The target is an archaeal molybdopterin dinucleotide-binding domain-containing protein, possibly a single domain of it, with the sequence: MRKIDVKLISGRSIEQGIQIENKMSSEYCDVAAVCELNEKDISKLGIKDQANVTIKSKFGDVVVRARTDNRNPPGIAFIPIGPWANAVIGPVTGGCGTPQFKGVDVEVMLTFDSVLSIKELLGVI

The starting design is a helical minibinder of 91 residues: HETLEEAHKRFMKEVKKIRKLIRKLREKIRKAGKLDKKTVKKLLKELRAIHKQYKEVVKEYEKQPPNEDIEFNLEVAEDGVEVIFLVLNDQ

In silico complex, binder last:
Amino acid sequence: MRKIDVKLISGRSIEQGIQIENKMSSEYCDVAAVCELNEKDISKLGIKDQANVTIKSKFGDVVVRARTDNRNPPGIAFIPIGPWANAVIGPVTGGCGTPQFKGVDVEVMLTFDSVLSIKELLGVI
Amino acid sequence: HETLEEAHKRFMKEVKKIRKLIRKLREKIRKAGKLDKKTVKKLLKELRAIHKQYKEVVKEYEKQPPNEDIEFNLEVAEDGVEVIFLVLNDQ
Repeated sequence: MRKIDVKLISGRSIEQGIQIENKMSSEYCDVAAVCELNEKDISKLGIKDQANVTIKSKFGDVVVRARTDNRNPPGIAFIPIGPWANAVIGPVTGGCGTPQFKGVDVEVMLTFDSVLSIKELLGVI
Repeated sequence: HETLEEAHKRFMKEVKKIRKLIRKLREKIRKAGKLDKKTVKKLLKELRAIHKQYKEVVKEYEKQPPNEDIEFNLEVAEDGVEVIFLVLNDQ
């Protein structure tokens, strides 16, 4: 199974701002549980747009949907601020808040696992 | 009296502390798994205390020039509080 090593950054996206009133909705999940990747990184993984991927950092892992977006250069992945990004960006480190470049080292790989709901992420049954 | 750089270091420290409290609360919720009404009330009380600290930091930060790192950490903290609130309130 192919995998890539990239720097993960996070921030607020326009799409999640539209859906902010209903964070428990499937619509919010559709726009916030995504990982934006440069087309070169998508090609390197050998996946199609919208494939599910596991994002793994030293802090944890999360399944999100890959989305092709060339606004960042190759080697940079973006996940909107939210419960999914929170699983991998760490608790107290400056991994996402360094002075020059915000990023957490992550592996990205194709998965057949489903994207978890917010309740599932928090472990509420 | 405090320099801009000193203020930004202080705000970063305060916001990172808030993020740590939020993470500990998330871990407590995950450990509990199934939440009864009494536990939800207790966890909501903890969340409100964290949110109060968050609001105090935001109020003081708004008196300063924008700082990208502080704002990122504040956004992460705000999201964390909102998500926990929504999950607990849905119980």

The site combines target loops, including those carrying S10, K23 and I81, with helical residues such as P83, K119 and L122. The binder lays its third helix across this surface, from F72 to D90, while R19 and R30 of its first helix hydrogen-bond to the backbone of target G90 and L121, respectively. All structures and binding outcomes here are computed, not measured. Each variant is built on, and compared with, the best design so far, called the working design.

Carrying D69H/V87T, the modelled complex appears less stable than the starting one. Binder D69 only grazes target G97, T98 and P99, whereas V87 rests against target M24, L122 and V124. The variant cannot be placed reliably. A hydroxyl in that nonpolar patch may be costly, but the two replacements are not separated.

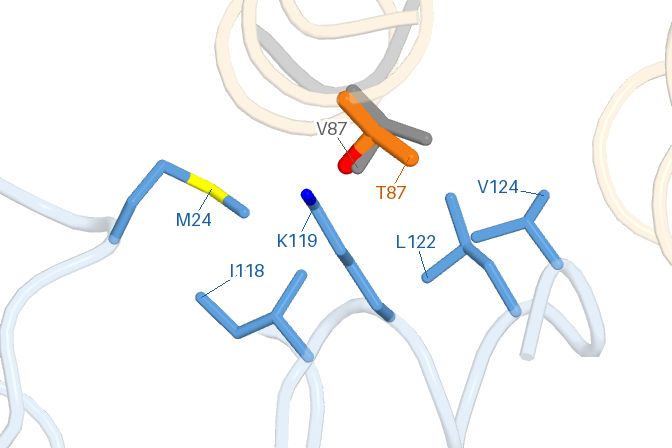
V87T beside target M24, L122 and V124, with the old side chain gray, the new one orange and target residues blue. Here and below, any dashes link polar atoms that lie close in one sampled model; some don't hold up in repeat predictions, and the text doesn't count them.

Next to the working design, the K16R/E82R variant is predicted to bind worse. K16, in the first helix, skims the target loop from P91 to G94, and E82, in the third, forms a salt bridge with target K23. No dependable binding arrangement emerges. Arginine at 82 could repel the lysine, although K16R may also contribute.

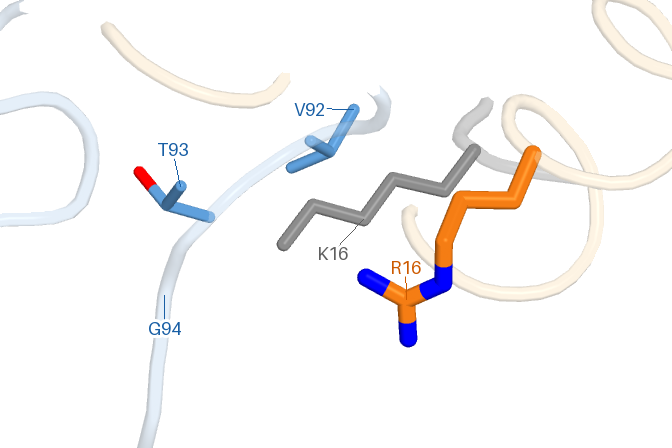
K16R near target V92, T93 and G94.

K42N is likely neutral for binding. This position in the binder's second helix makes no lasting contact with the target as either lysine or asparagine, and the starting design is retained.

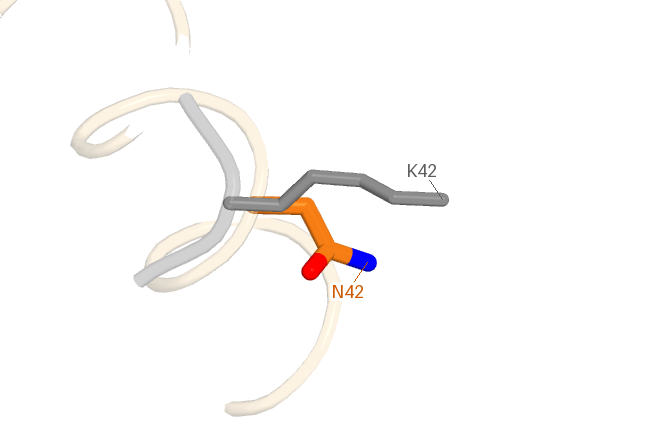
K42N, with no target residue close enough to be drawn.

The sequence containing E82Y is expected to bind more loosely. Tyrosine cannot reproduce the glutamate's salt bridge to target K23, and the variant's placement is uncertain. Either the lost charge or the added bulk could be responsible, and both would also apply to the earlier arginine.

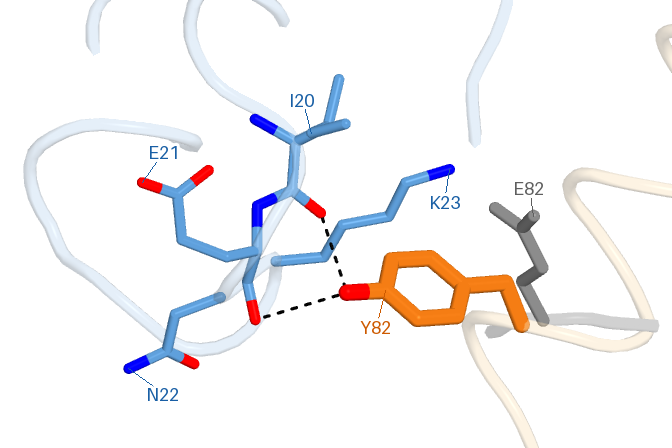
E82Y beside target I20, E21, N22 and K23.

In the F72H variant, predicted recognition of the target is poorer. The phenylalanine, early in the third helix, lies against target S10, I81 and C96. With histidine the binder finds no well-defined position, which suggests that a smaller, more polar ring covers this patch inadequately.

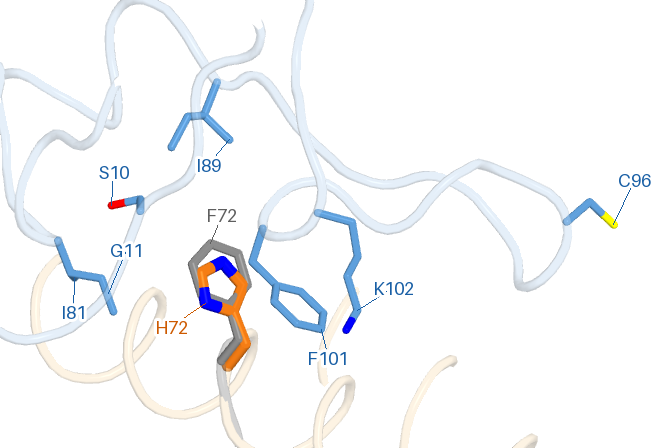
F72H among target S10, G11, I81, I89 and C96.

For the binder carrying D79V/I84L, the computed association is disfavored. D79, midway along the third helix, pairs with target K23 and touches target I81 and G82, while I84 only brushes target L122. The new complex is too uncertain to interpret. Loss of the acidic group is a plausible cause, though its effect is not isolated.

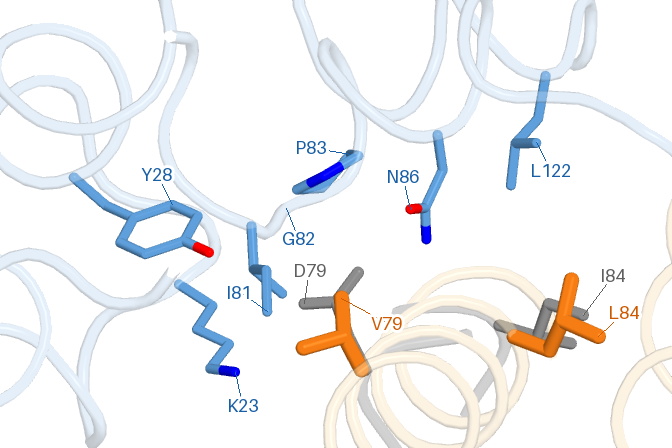
D79V/I84L with target K23, Y28, I81, G82 and L122.

Carrying Q91W, the complex is predicted to be less stable. The binder's terminal glutamine has only marginal contact with target K119 and V124, yet the tryptophan variant has no reliable placement. The contacts do not explain this result.

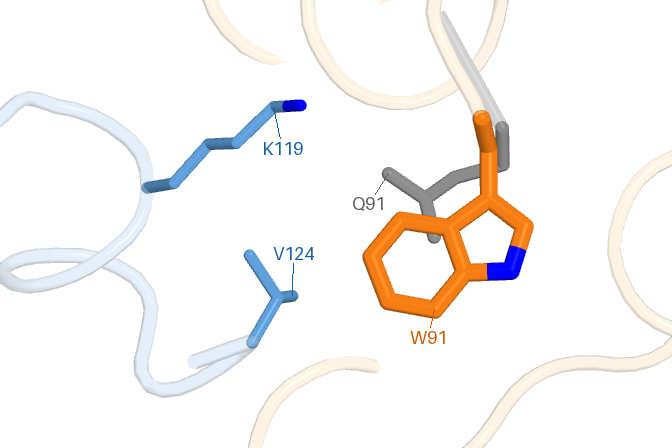
Q91W near target K119 and V124.

Next to the working design, the G80S variant is modelled as binding better. The glycine in the third helix has no persistent partner, but serine hydrogen-bonds to target N86, and the neighboring binder D79 gains a hydrogen bond to target Y28. A small hydroxyl side chain seems to reach the asparagine without crowding it, and serine may also steady the helix relative to glycine. G80S enters the working design.

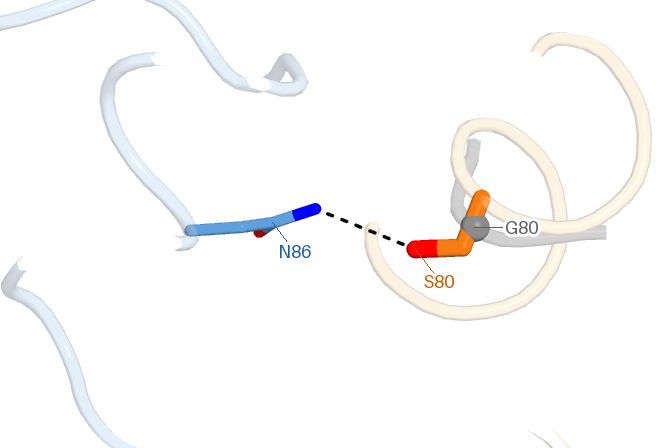
G80S next to target N86.

F72L/N73S is likely detrimental to binding. In the working design, F72 contacts target S10, I81 and I89, and N73 lies at the fringe of target T93. The variant yields no trustworthy complex. Leucine is nonpolar but lacks the broad face of a ring, which may matter here, although N73S could share the blame.

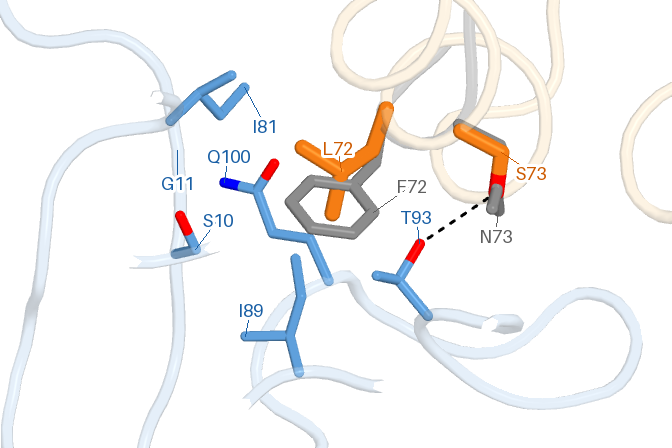
F72L/N73S near target S10, I81, I89 and T93.

The sequence containing M12Q/Q91M is predicted to bind about as tightly as the working design. Position 12, in the first helix, gives up a faint contact with target T93, while M91 settles against target V124. Binder V87 also reaches target K119, but binder R30 loses its hydrogen bond to the backbone of target L121. These changes may offset one another, and neither replacement is kept.

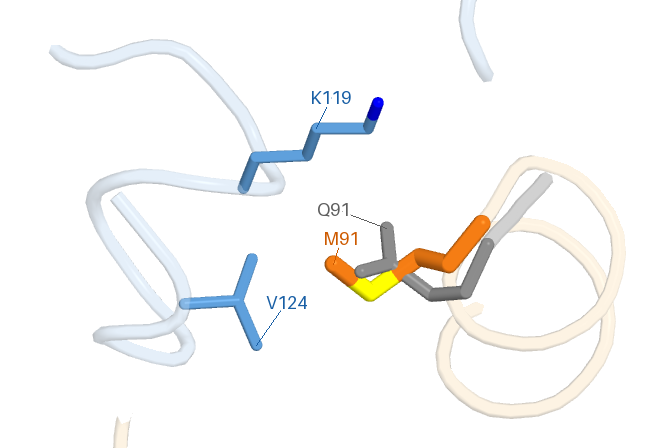
Q91M near target K119 and V124.

In the T39I/L86Q variant, predicted recognition is greatly improved. Position 39, in the second helix, remains out of steady contact. L86, late in the third helix, lies against target K23 and M24; glutamine preserves those contacts, adds target N22, and hydrogen-bonds to the backbone of target E21 and K23. Binder F72 gains target G11, and binder V83 gains target K23 and I118, although the salt bridge from binder E82 to target K23 disappears and so is evidently dispensable here.

An amide can satisfy exposed loop backbone in a way leucine cannot, making L86Q the more plausible source of the gain, though it is not tested alone. Both replacements are carried forward.

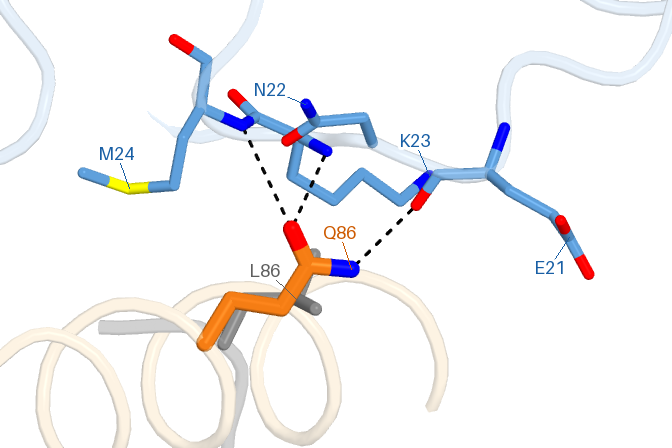
L86Q against target E21, N22, K23 and M24.

For the binder carrying K16W/R23F, the computed association is about on par with the working design. Both positions are in the first helix. K16 touches target V92, and tryptophan extends that contact along target G94 to G97. Phenylalanine at 23 firms up a slight contact with target P91, while binder V87 loses target V124. The added aromatic contact brings no clear net benefit, and the pair is set aside.

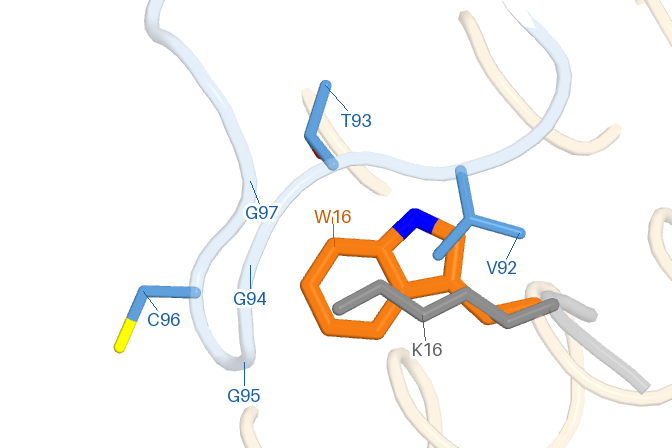
K16W along the target loop from V92 to G97.

Carrying D79F/S80L, the modelled complex appears far less stable. The replacements remove the groups that form the salt bridge to target K23 and the hydrogen bonds to target Y28 and N86, and the variant cannot be positioned with confidence. Bulky nonpolar side chains probably leave these polar partners unsatisfied and may crowd them, but the individual effects are unknown.

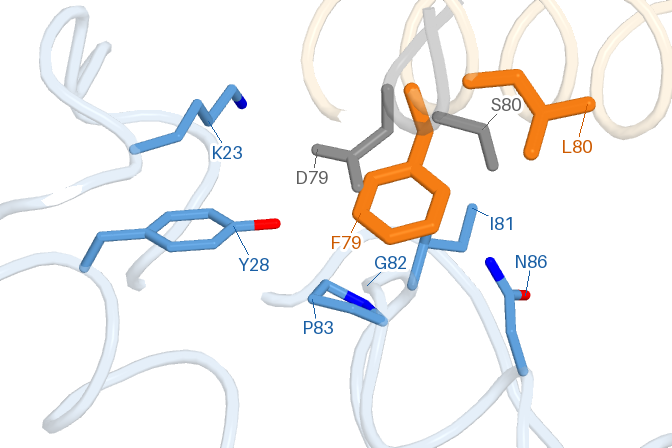
D79F/S80L, laid onto the working design's pose, with target K23, Y28, I81 and N86.

Next to the working design, the F72M variant is predicted to bind worse. Phenylalanine covers target S10, G11 and I81, whereas methionine keeps S10 and reaches target F101 in place of the other two. Together with the histidine and leucine variants, this suggests that the patch prefers a large, flat ring.

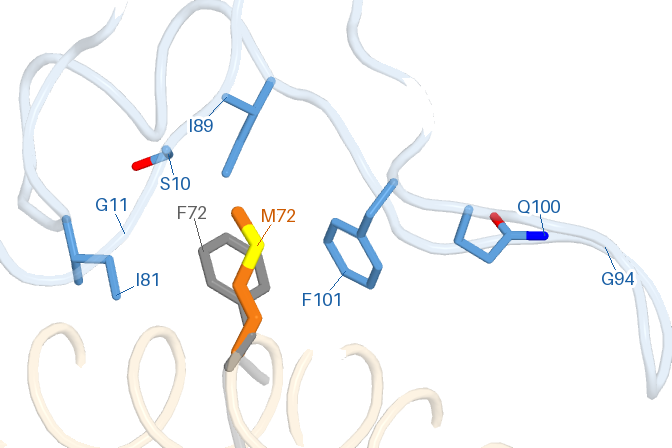
F72M among target S10, G11, I81 and F101.

K42N/D79E is likely beneficial for binding. Position 42 again has no regular partner. Glutamate at 79 retains the aspartate's salt bridge to target K23, hydrogen bond to target Y28 and contact with target I81. It also forms a salt bridge with target R12 and lies against Y28. Binder V83 now contacts that tyrosine too, while binder E75 loses target I81.

Since K42N alone appeared neutral in the starting design, the gain probably comes from D79E, whose extra methylene would let the carboxylate reach both basic residues. Both replacements join the working design.

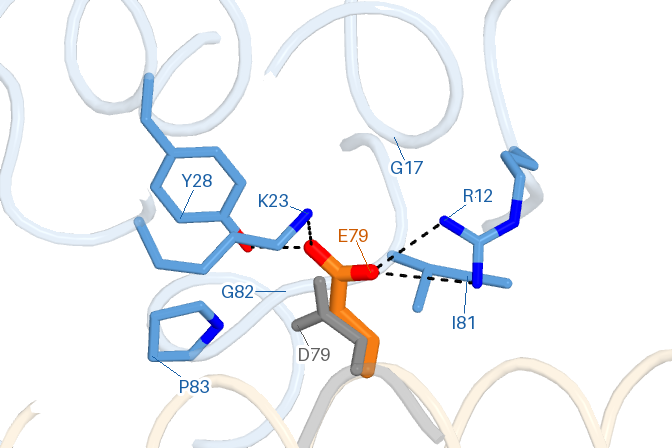
D79E with target R12, K23, Y28 and I81.

The sequence containing E60L/F72Y is expected to bind with roughly unchanged tightness. Position 60, in the second helix, has no stable target contact before or after. Tyrosine at 72 keeps target S10 and I81 but loses G11, consistent with a six-membered aromatic ring being the main requirement. The working design stays as it is.

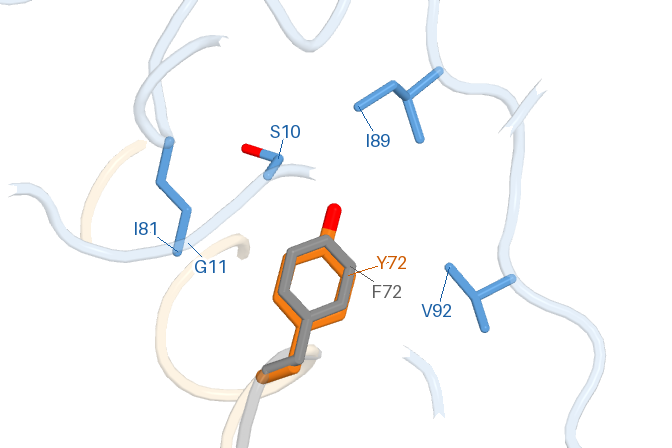
F72Y near target S10, G11, I81 and I89.

In the N73A/V83L variant, predicted recognition is much poorer. Position 73 grazes target T93 with either side chain. V83 sits among target K23, Y28, P83 and I118, and leucine keeps all of these except Y28. Binder E79 also loses its packing against Y28, and binder D90 its packing against target K119.

New contacts from binder F72 to target I89 and binder E75 to target I81, and a restored salt bridge from binder E82 to target K23, do not compensate. The longer leucine may displace the helix from a closely fitted site, although a contribution from N73A cannot be excluded.

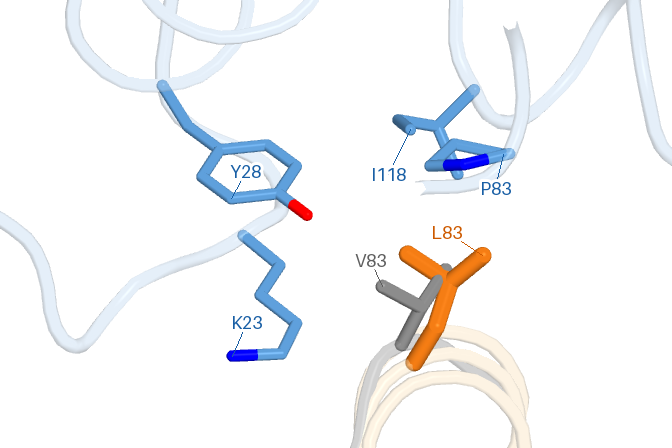
V83L among target K23, Y28, P83 and I118.

The best design overall carries T39I/K42N/D79E/G80S/L86Q. It has a confidently modelled interface and is predicted to bind far better than the starting design. Its sequence is: HETLEEAHKRFMKEVKKIRKLIRKLREKIRKAGKLDKKIVKNLLKELRAIHKQYKEVVKEYEKQPPNEDIEFNLEVAEESVEVIFQVLNDQ

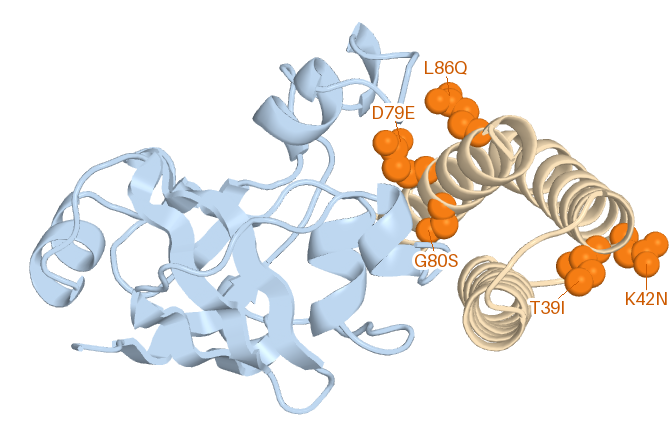
The final complex, with the target pale blue, the binder pale orange and the side chains that differ from the start as orange spheres.

For this target, the predictions favor a binder whose third helix carries the interface with closely matched polar and nonpolar side chains. The polar positions are best served by glutamate at 79, reaching target R12, K23 and Y28, serine at 80 for target N86, and glutamine at 86 for the backbone of target E21 and K23. The nonpolar contacts favor phenylalanine or tyrosine at 72 over target S10 and I81, a compact valine at 83 among target Y28, P83 and I118, and valine at 87 against target M24, L122 and V124. Around them, acidic binder residues E68, E78 and D90 pair with target K102, R12 and K119, respectively, and binder R19 bonds to the backbone of target G90, although what each adds is not established.

The predictions argue against histidine or methionine at 72, and against tyrosine at 82 or tryptophan at 91. Less certainly, because the changes come in pairs, they disfavor leucine at 72 or 83, nonpolar residues at 79 and 80, arginine at 82 and threonine at 87. Extra aromatic bulk on the first helix offers no evident predicted gain. The favored changes are modest in size and place a hydrogen-bonding or charged group within reach of a specific target partner.